Mutations in an antibody Fv against a Photorhabdus gp18 domain protein

The target is the cyanophage baseplate Pam3 plug gp18 domain-containing protein from Photorhabdus.

Target sequence: MAGIVEIPLSPINQQFDVQLDGINYKMKLIWRDIAGWILDIMTSDSEPIVTGLPLIFGANLLEQYRHLGFNGSLIFYGDINQEKPLRSNLGEEDKLYFITN

Starting antibody, numbered sequentially along each chain: VH: QVQLVQSGAEVKKPGASVKVSCKASGYTSPVYLMHWVRQAPGQGLEWMGYILPKVGFTNYHQNFKDRVTMTRDTSISTAYMELSRLRSDDTAVYYCARVGVRKPGEKQDIPWGQGTTVTVSS VL: DIVMSQSPSSLSASVGDRVTITCKSSQSLLNERNGKNRLAWYQQKPGKSPKLLIYWGSNLASGVPDRFSGSGSGTDFTLTISSLQPEDFATYYCQQNYDGTTFGQGTKLEIK

Computed backbone of the complex, before any changes:
Amino acid sequence: MAGIVEIPLSPINQQFDVQLDGINYKMKLIWRDIAGWILDIMTSDSEPIVTGLPLIFGANLLEQYRHLGFNGSLIFYGDINQEKPLRSNLGEEDKLYFITN
Amino acid sequence: QVQLVQSGAEVKKPGASVKVSCKASGYTSPVYLMHWVRQAPGQGLEWMGYILPKVGFTNYHQNFKDRVTMTRDTSISTAYMELSRLRSDDTAVYYCARVGVRKPGEKQDIPWGQGTTVTVSS
Amino acid sequence: DIVMSQSPSSLSASVGDRVTITCKSSQSLLNERNGKNRLAWYQQKPGKSPKLLIYWGSNLASGVPDRFSGSGSGTDFTLTISSLQPEDFATYYCQQNYDGTTFGQGTKLEIK
Repeated sequence: MAGIVEIPLSPINQQFDVQLDGINYKMKLIWRDIAGWILDIMTSDSEPIVTGLPLIFGANLLEQYRHLGFNGSLIFYGDINQEKPLRSNLGEEDKLYFITN
Repeated sequence: QVQLVQSGAEVKKPGASVKVSCKASGYTSPVYLMHWVRQAPGQGLEWMGYILPKVGFTNYHQNFKDRVTMTRDTSISTAYMELSRLRSDDTAVYYCARVGVRKPGEKQDIPWGQGTTVTVSS
Repeated sequence: DIVMSQSPSSLSASVGDRVTITCKSSQSLLNERNGKNRLAWYQQKPGKSPKLLIYWGSNLASGVPDRFSGSGSGTDFTLTISSLQPEDFATYYCQQNYDGTTFGQGTKLEIK
């Protein structure tokens, strides 16, 4: 049955290797003043797969990209009392989860 | 340890709906998936879908997508599965099963509820 | 849909016997990039809920005795009980989660 894992984050601009459903990717997170945290997903060789994903609460961030073979859902969630994510909450109150198929 | 306690047996007529509850207790993280699996008498296991109760995010098997609704009440650590437009072949035991956030190197553990018998008969 | 076929449908064995149950999938469950097979085994005793035994083809779940083992890869998988105990009387299911989630039809193990 489907499982769930946390993708550890810090409240800084970052790029790191991550394994989603056993497949290696790179993720890049950049804070943009108005847009908030922006996620790029790349191959292990740093080739772009999906770019410019805003971290918004509660929705599957990969909904429009099901055809790209991620085999799961990417969910961002945190402080329910905040309408927008705060920069400093990333990886602390606000967490990123991957749900496998 | 996590314990899952489900609501009691139900007897329904065709065309009705049923709502089964699953309450989690013990040491639980607020982030987990609650799966629903049913088993018709003398038959195997059939996966229906899951909910992420923290968020309300759901994923339903295609065979149930138009009749199942999974919800939760996080204030009482309870997940719900509602199946509408019941028919006689919906007679089954309905189980909840909890999959928690797994840390690297951690062995898998899936606690299950005791099951809820739903009988659909005219 | 990935079809899961178990064999045999039922069997009888004595305490102390070595028992094998097979599971075949209609397509490979092997994730080629990470080498993991998306196959699990469950035990269900009469009147009880299922219990996870094996995940990823061969990994023992928490609290499961080491007389249980899983083997195989791709489309062909085997659950082995090395020395059957009286408490192993149950129905056994394989389950894939490579694409969606489906269970095999079950194998009923009866103790002579």

All structures and outcomes here are computed predictions; none has been measured in an experiment.

1. We begin with heavy L33F, heavy F57W and light R38S. Heavy L33 rests on target A2, G3, I4 and I99, heavy F57 covers target N60, S73, I75 and I99, and light R38 forms a salt bridge with target D21. Would you call this mutant a gain or a loss for binding? Result: A large predicted loss. It cannot be placed reliably on the target, so its contacts are unknown. Crowding by larger rings and removal of the salt bridge are both plausible causes.

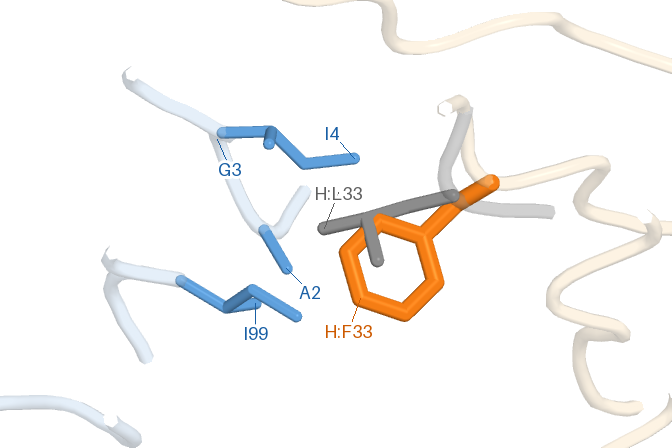
Heavy L33F, with the old side chain gray, the new one orange, and target A2, G3, I4 and I99 blue. Throughout, dashed lines are the polar contacts of just the one model drawn; a bond that most other predictions lack is treated as absent in the text.

2. Next, heavy F57Q joins light Q95V and N97L. Heavy F57 covers the patch around target I75, while light Q95 and N97 hydrogen-bond to the backbones of target M1 and N101, respectively. Does this mutant hold on more tightly? Result: Seemingly not; its modelled grip loosens. Heavy Q57 only grazes the patch, light V95 makes no lasting contact, and light L97 leans on target M1. Hydrocarbon side chains cannot hydrogen-bond, which may explain part of the cost.

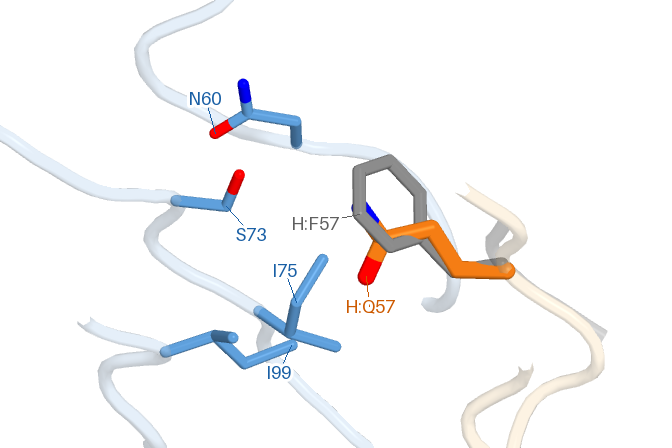
Heavy F57Q beside target N60, S73, I75 and I99.

3. Consider heavy Y50H with light N34R. The tyrosine lies against target A2 and I99; the asparagine touches target G22 and hydrogen-bonds to the backbone of target D21. Is this an improvement or a regression in binding? Result: A predicted regression. Heavy H50 scarcely reaches the tyrosine's partners, and light R34 keeps only target G22. Light N97 also loses its bond to target N101. Thinner packing and lost hydrogen bonds could each contribute.

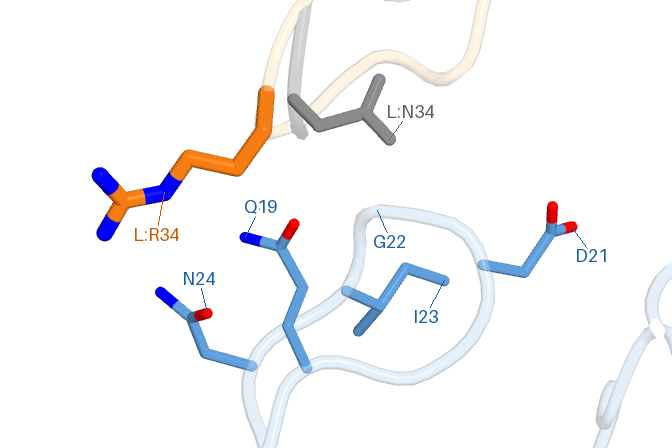
Light N34R near target Q19, D21, G22, I23 and N24.

4. Take heavy L33I and Y50F, where both original residues touch target A2 and I99, and the leucine also meets target G3 and I4. Do these mutations reduce affinity? Result: Yes, they reduce the computed affinity. Heavy F50 retains the tyrosine's contacts, but heavy I33 lets go of target A2 and G3. Isoleucine branches nearer the backbone than leucine, and that shape may fit less well.

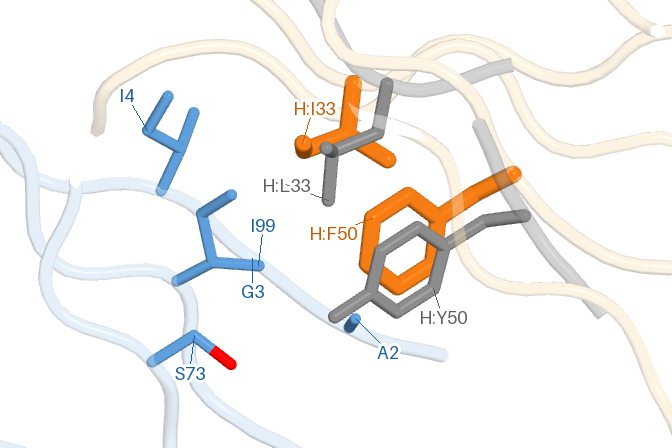
Heavy L33I and Y50F with target A2, G3, I4, S73 and I99.

5. Now pair heavy L33I with heavy R102F. The leucine spans target A2, G3, I4 and I99, while the arginine only brushes target I4. Is this binder tighter or looser than the best design so far, still the starting antibody? Result: Looser, by prediction. Heavy F102 makes a backbone-to-backbone hydrogen bond with target I4, but heavy I33 again gives up target A2 and G3. The repetition casts suspicion on isoleucine without isolating it.

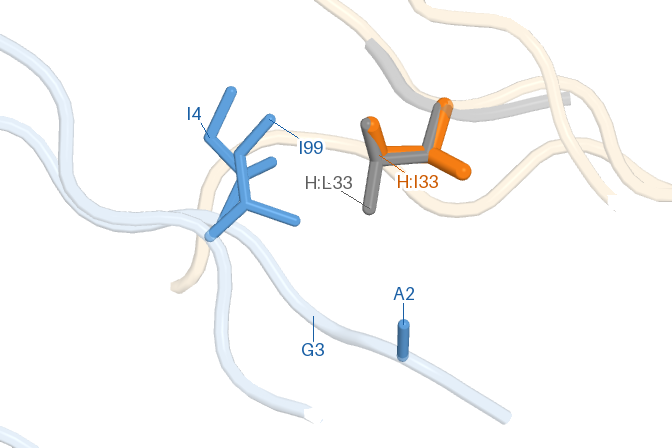
Heavy L33I against target A2, G3, I4 and I99.

6. Here are heavy K54P and light R33N, replacing a lysine that lies along target Y77 and an arginine that touches target I23. Would you consider this an affinity-maturing change? Result: Yes, predicted affinity matures, and both mutations are carried forward. Heavy P54 keeps target Y77, and light N33 reaches target G22 as well as I23. Elsewhere, heavy V101 gains target Y97 and light N97 bonds to the backbone of target M1, while heavy L52 leaves target I4 and light N34 loses its bond to target D21. Compact, uncharged side chains may seat the loops better, though neither mutation can be credited alone.

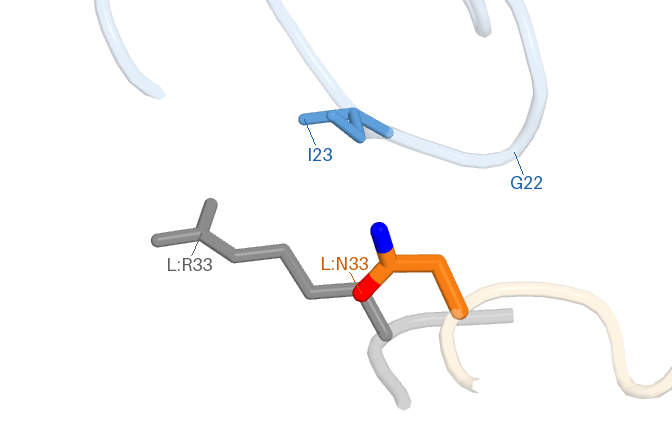
Light R33N beside target G22 and I23.

7. Suppose we make heavy P54G, A97W and R102N. The proline contacts target Y77, the alanine skims target M1, and the arginine's backbone bonds to that of target I4. In your view, is this a gain or a loss for binding? Result: A severe predicted loss. No dependable arrangement of the complex emerges, so contacts cannot explain it. Tryptophan might crowd target M1, and glycine might make its loop too flexible.

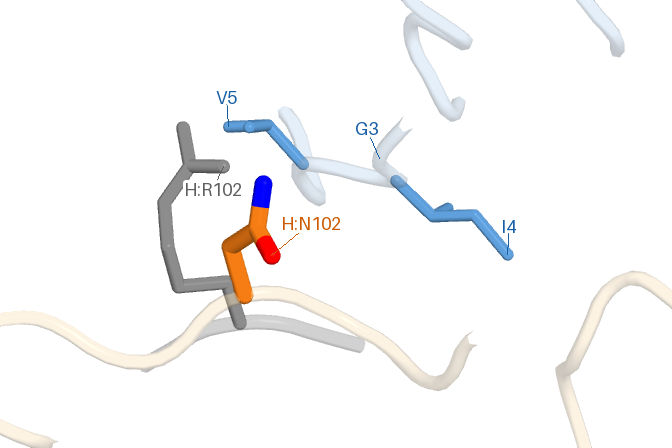
Heavy R102N with target G3, I4 and V5.

8. Turn to heavy V101F and light N31I. The valine nestles among target I4, V5 and Y97, and the asparagine hydrogen-bonds to the backbone of target D21. Does this mutant grip more firmly? Result: Seemingly not; its predicted hold is far weaker. Heavy F101 retains only target V5, light I31 trades the hydrogen bond for contact with target N71, and heavy P54 leaves target Y77. Such scattered changes suggest that the binder shifts, perhaps to accommodate the ring.

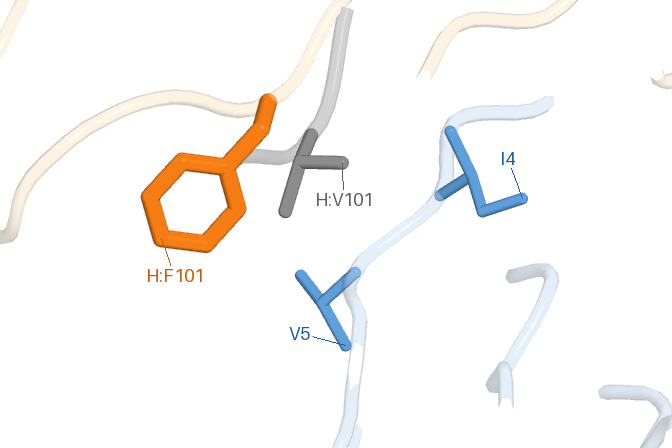
Heavy V101F near target I4 and V5, with the old binder superimposed on the new pose.

9. Heavy L33M comes alone, replacing the leucine seated on target A2, G3, I4 and I99. Does binding improve or regress relative to the best design so far? Result: Modelled binding regresses sharply. Methionine keeps those contacts except target G3. Despite some new contacts elsewhere, heavy Y50, V55 and F57 lose target I99, Y77 and N60, respectively. Hydrophobicity alone seems insufficient here; leucine's shape may help its neighbours settle onto the target.

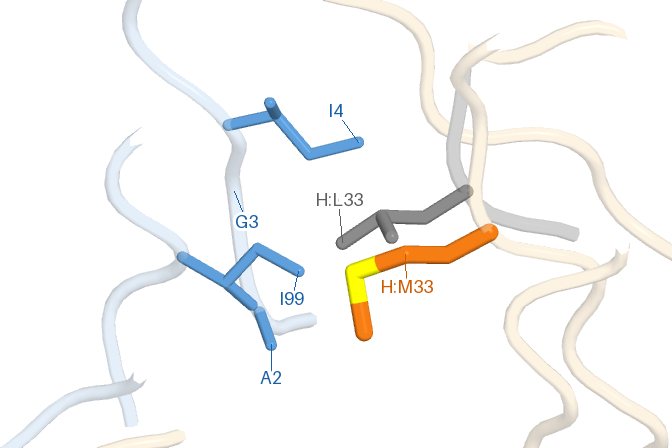
Heavy L33M among target A2, G3, I4 and I99.

10. Combine heavy V101D with light N97L and T101F. Heavy V101 contacts target I4, V5 and Y97, light N97 bonds to the backbones of target M1 and N101, and light T101 touches target M1. Does this combination lower affinity? Result: Yes, expected affinity falls. Heavy D101 only grazes target I4, V5 and E6. Light L97 touches target M1 without hydrogen bonding, and light F101 meets target A2 and N101. Aspartate probably sits poorly beside a hydrophobic stretch and a glutamate, although the lost bonds may also matter.

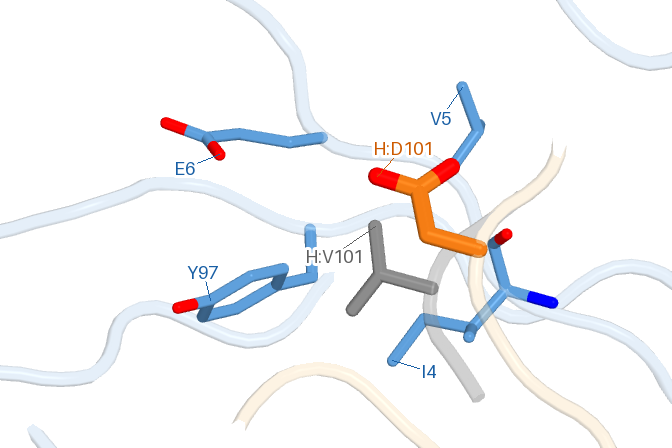
Heavy V101D with target I4, V5, E6 and Y97.

11. Light N34D alters an asparagine resting against target G22. Compared with the best design so far, is this mutant tighter or looser? Result: It is predicted to be tighter, and becomes the best design so far. Aspartate touches the same glycine, so the contacts do not explain the gain. A longer-range effect of its charge is possible.

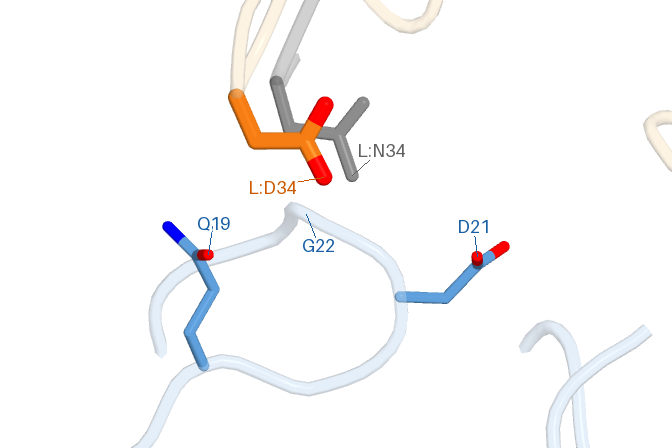
Light N34D near target Q19, D21 and G22.

12. Now take heavy F57L, light R38Y and the reversal light D34N. The phenylalanine covers target S73, I75 and I99, the arginine pairs with the charge of target D21, and the aspartate touches target G22. Would this count as affinity maturation? Result: Yes, computed affinity rises, and all three mutations are carried forward. Light Y38 hydrogen-bonds to target D21 and lies against both it and target N101. Light N34 keeps target G22, while heavy L57 makes only glancing contact. Heavy R102 gains a bond to the backbone of target M1, and the backbone of light Y98 gains one to target N101. Tyrosine's combination of ring and hydroxyl may help, but its share cannot be separated.

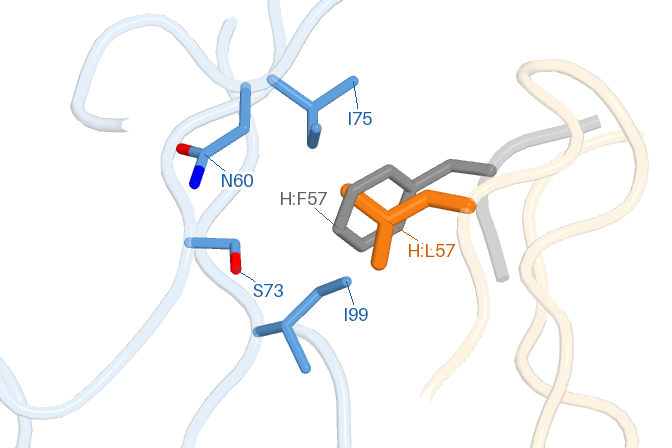
Heavy F57L beside target N60, S73, I75 and I99.

13. Consider heavy R102E and light N34S. The arginine bonds to the backbones of target M1 and I4 and leans on target V5; the asparagine meets target G22. Would you expect a gain or a loss for binding? Result: A predicted loss. Heavy E102 keeps target I4 and V5 but loses the bond to target M1. Light S34 merely brushes target Q19 and G22, and light Y38 leaves target N101. Glutamate's side chain cannot donate a hydrogen bond as arginine's does, which probably contributes.

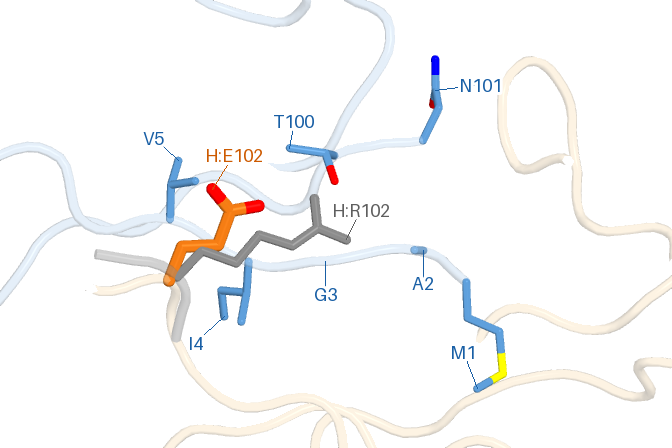
Heavy R102E with target M1 through V5, T100 and N101.

14. Pair heavy R102E instead with heavy P54V. The arginine engages target M1, I4 and V5, and the proline rests on target Y77. Does this mutant hold the target more tightly? Result: Seemingly not; its computed grip slackens. Heavy V54 keeps target Y77, but heavy E102 again lacks the bond to target M1, and light Y38 again leaves target N101. The shared losses implicate glutamate, though it is not tested alone.

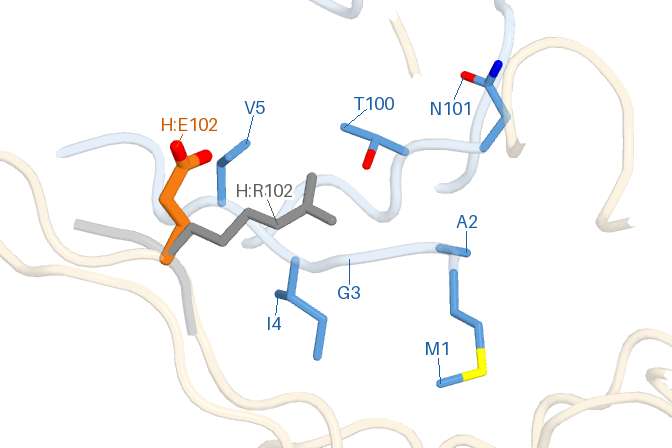
Heavy R102E alongside target M1 through V5, T100 and N101.

15. Heavy Y50F removes the hydroxyl from a ring lying against target A2 and I99. Is that an improvement or a regression in binding? Result: Neither; predicted binding is about on par, and tyrosine stays. Phenylalanine makes the same contacts, suggesting that the ring does the work. This also points to heavy L33I as the liability in mutant 4, although the surrounding design differs.

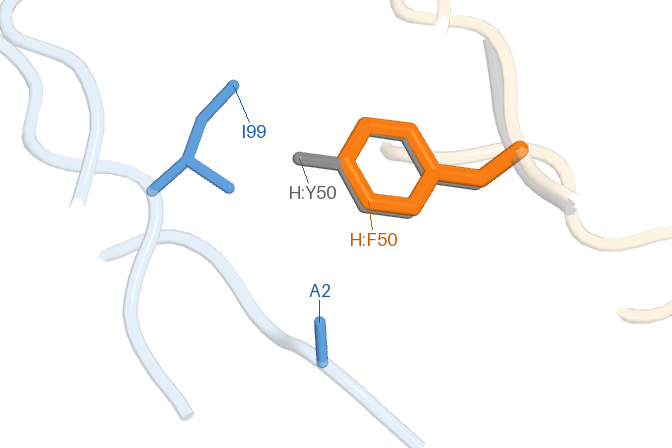
Heavy Y50F against target A2 and I99.

The overall best is mutant 12, predicted to bind far better than the starting antibody. It differs from it by heavy K54P and F57L and light R33N and R38Y.

Final sequence: VH: QVQLVQSGAEVKKPGASVKVSCKASGYTSPVYLMHWVRQAPGQGLEWMGYILPPVGLTNYHQNFKDRVTMTRDTSISTAYMELSRLRSDDTAVYYCARVGVRKPGEKQDIPWGQGTTVTVSS VL: DIVMSQSPSSLSASVGDRVTITCKSSQSLLNENNGKNYLAWYQQKPGKSPKLLIYWGSNLASGVPDRFSGSGSGTDFTLTISSLQPEDFATYYCQQNYDGTTFGQGTKLEIK

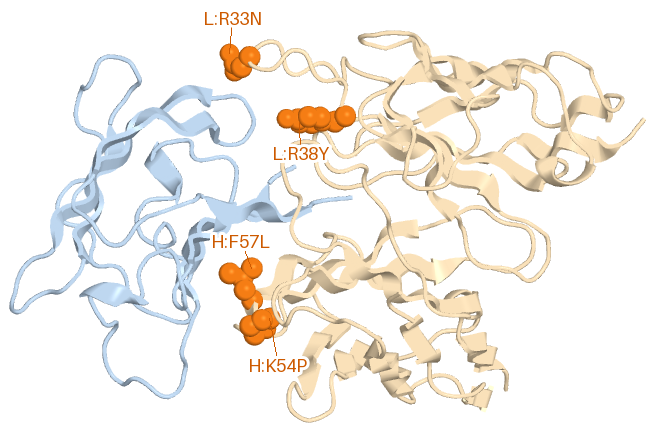
The whole final complex, with the target pale blue, the binder pale orange, and side chains that differ from the start as orange spheres.

What, then, does this target want? The predictions favor a binder that encloses its N-terminus. Hydrophobic heavy W47, I110 and W112 surround target M1, while heavy H35, heavy R102 and light Q95 hydrogen-bond to the nearby target backbone. The adjoining surface favors leucine at heavy 33, a six-membered aromatic ring at heavy 50, and probably a small hydrophobic residue at heavy 101. Proline at heavy 54 appears to suit target Y77. Around target D21 and G22, the predictions favor polar partners: asparagines at light 31 and 33, asparagine or aspartate at light 34, and tyrosine at light 38. Aspartate at light 34 helps as a single mutation but remains untried with that tyrosine.

The clearest thing to avoid is methionine at heavy 33, with isoleucine and phenylalanine also suspect there. Less certainly, since the evidence comes from combined mutations, the predictions disfavor bulky rings at heavy 97 and 101, acids at heavy 101 and 102, and hydrophobic replacements at light 31, 95 and 97.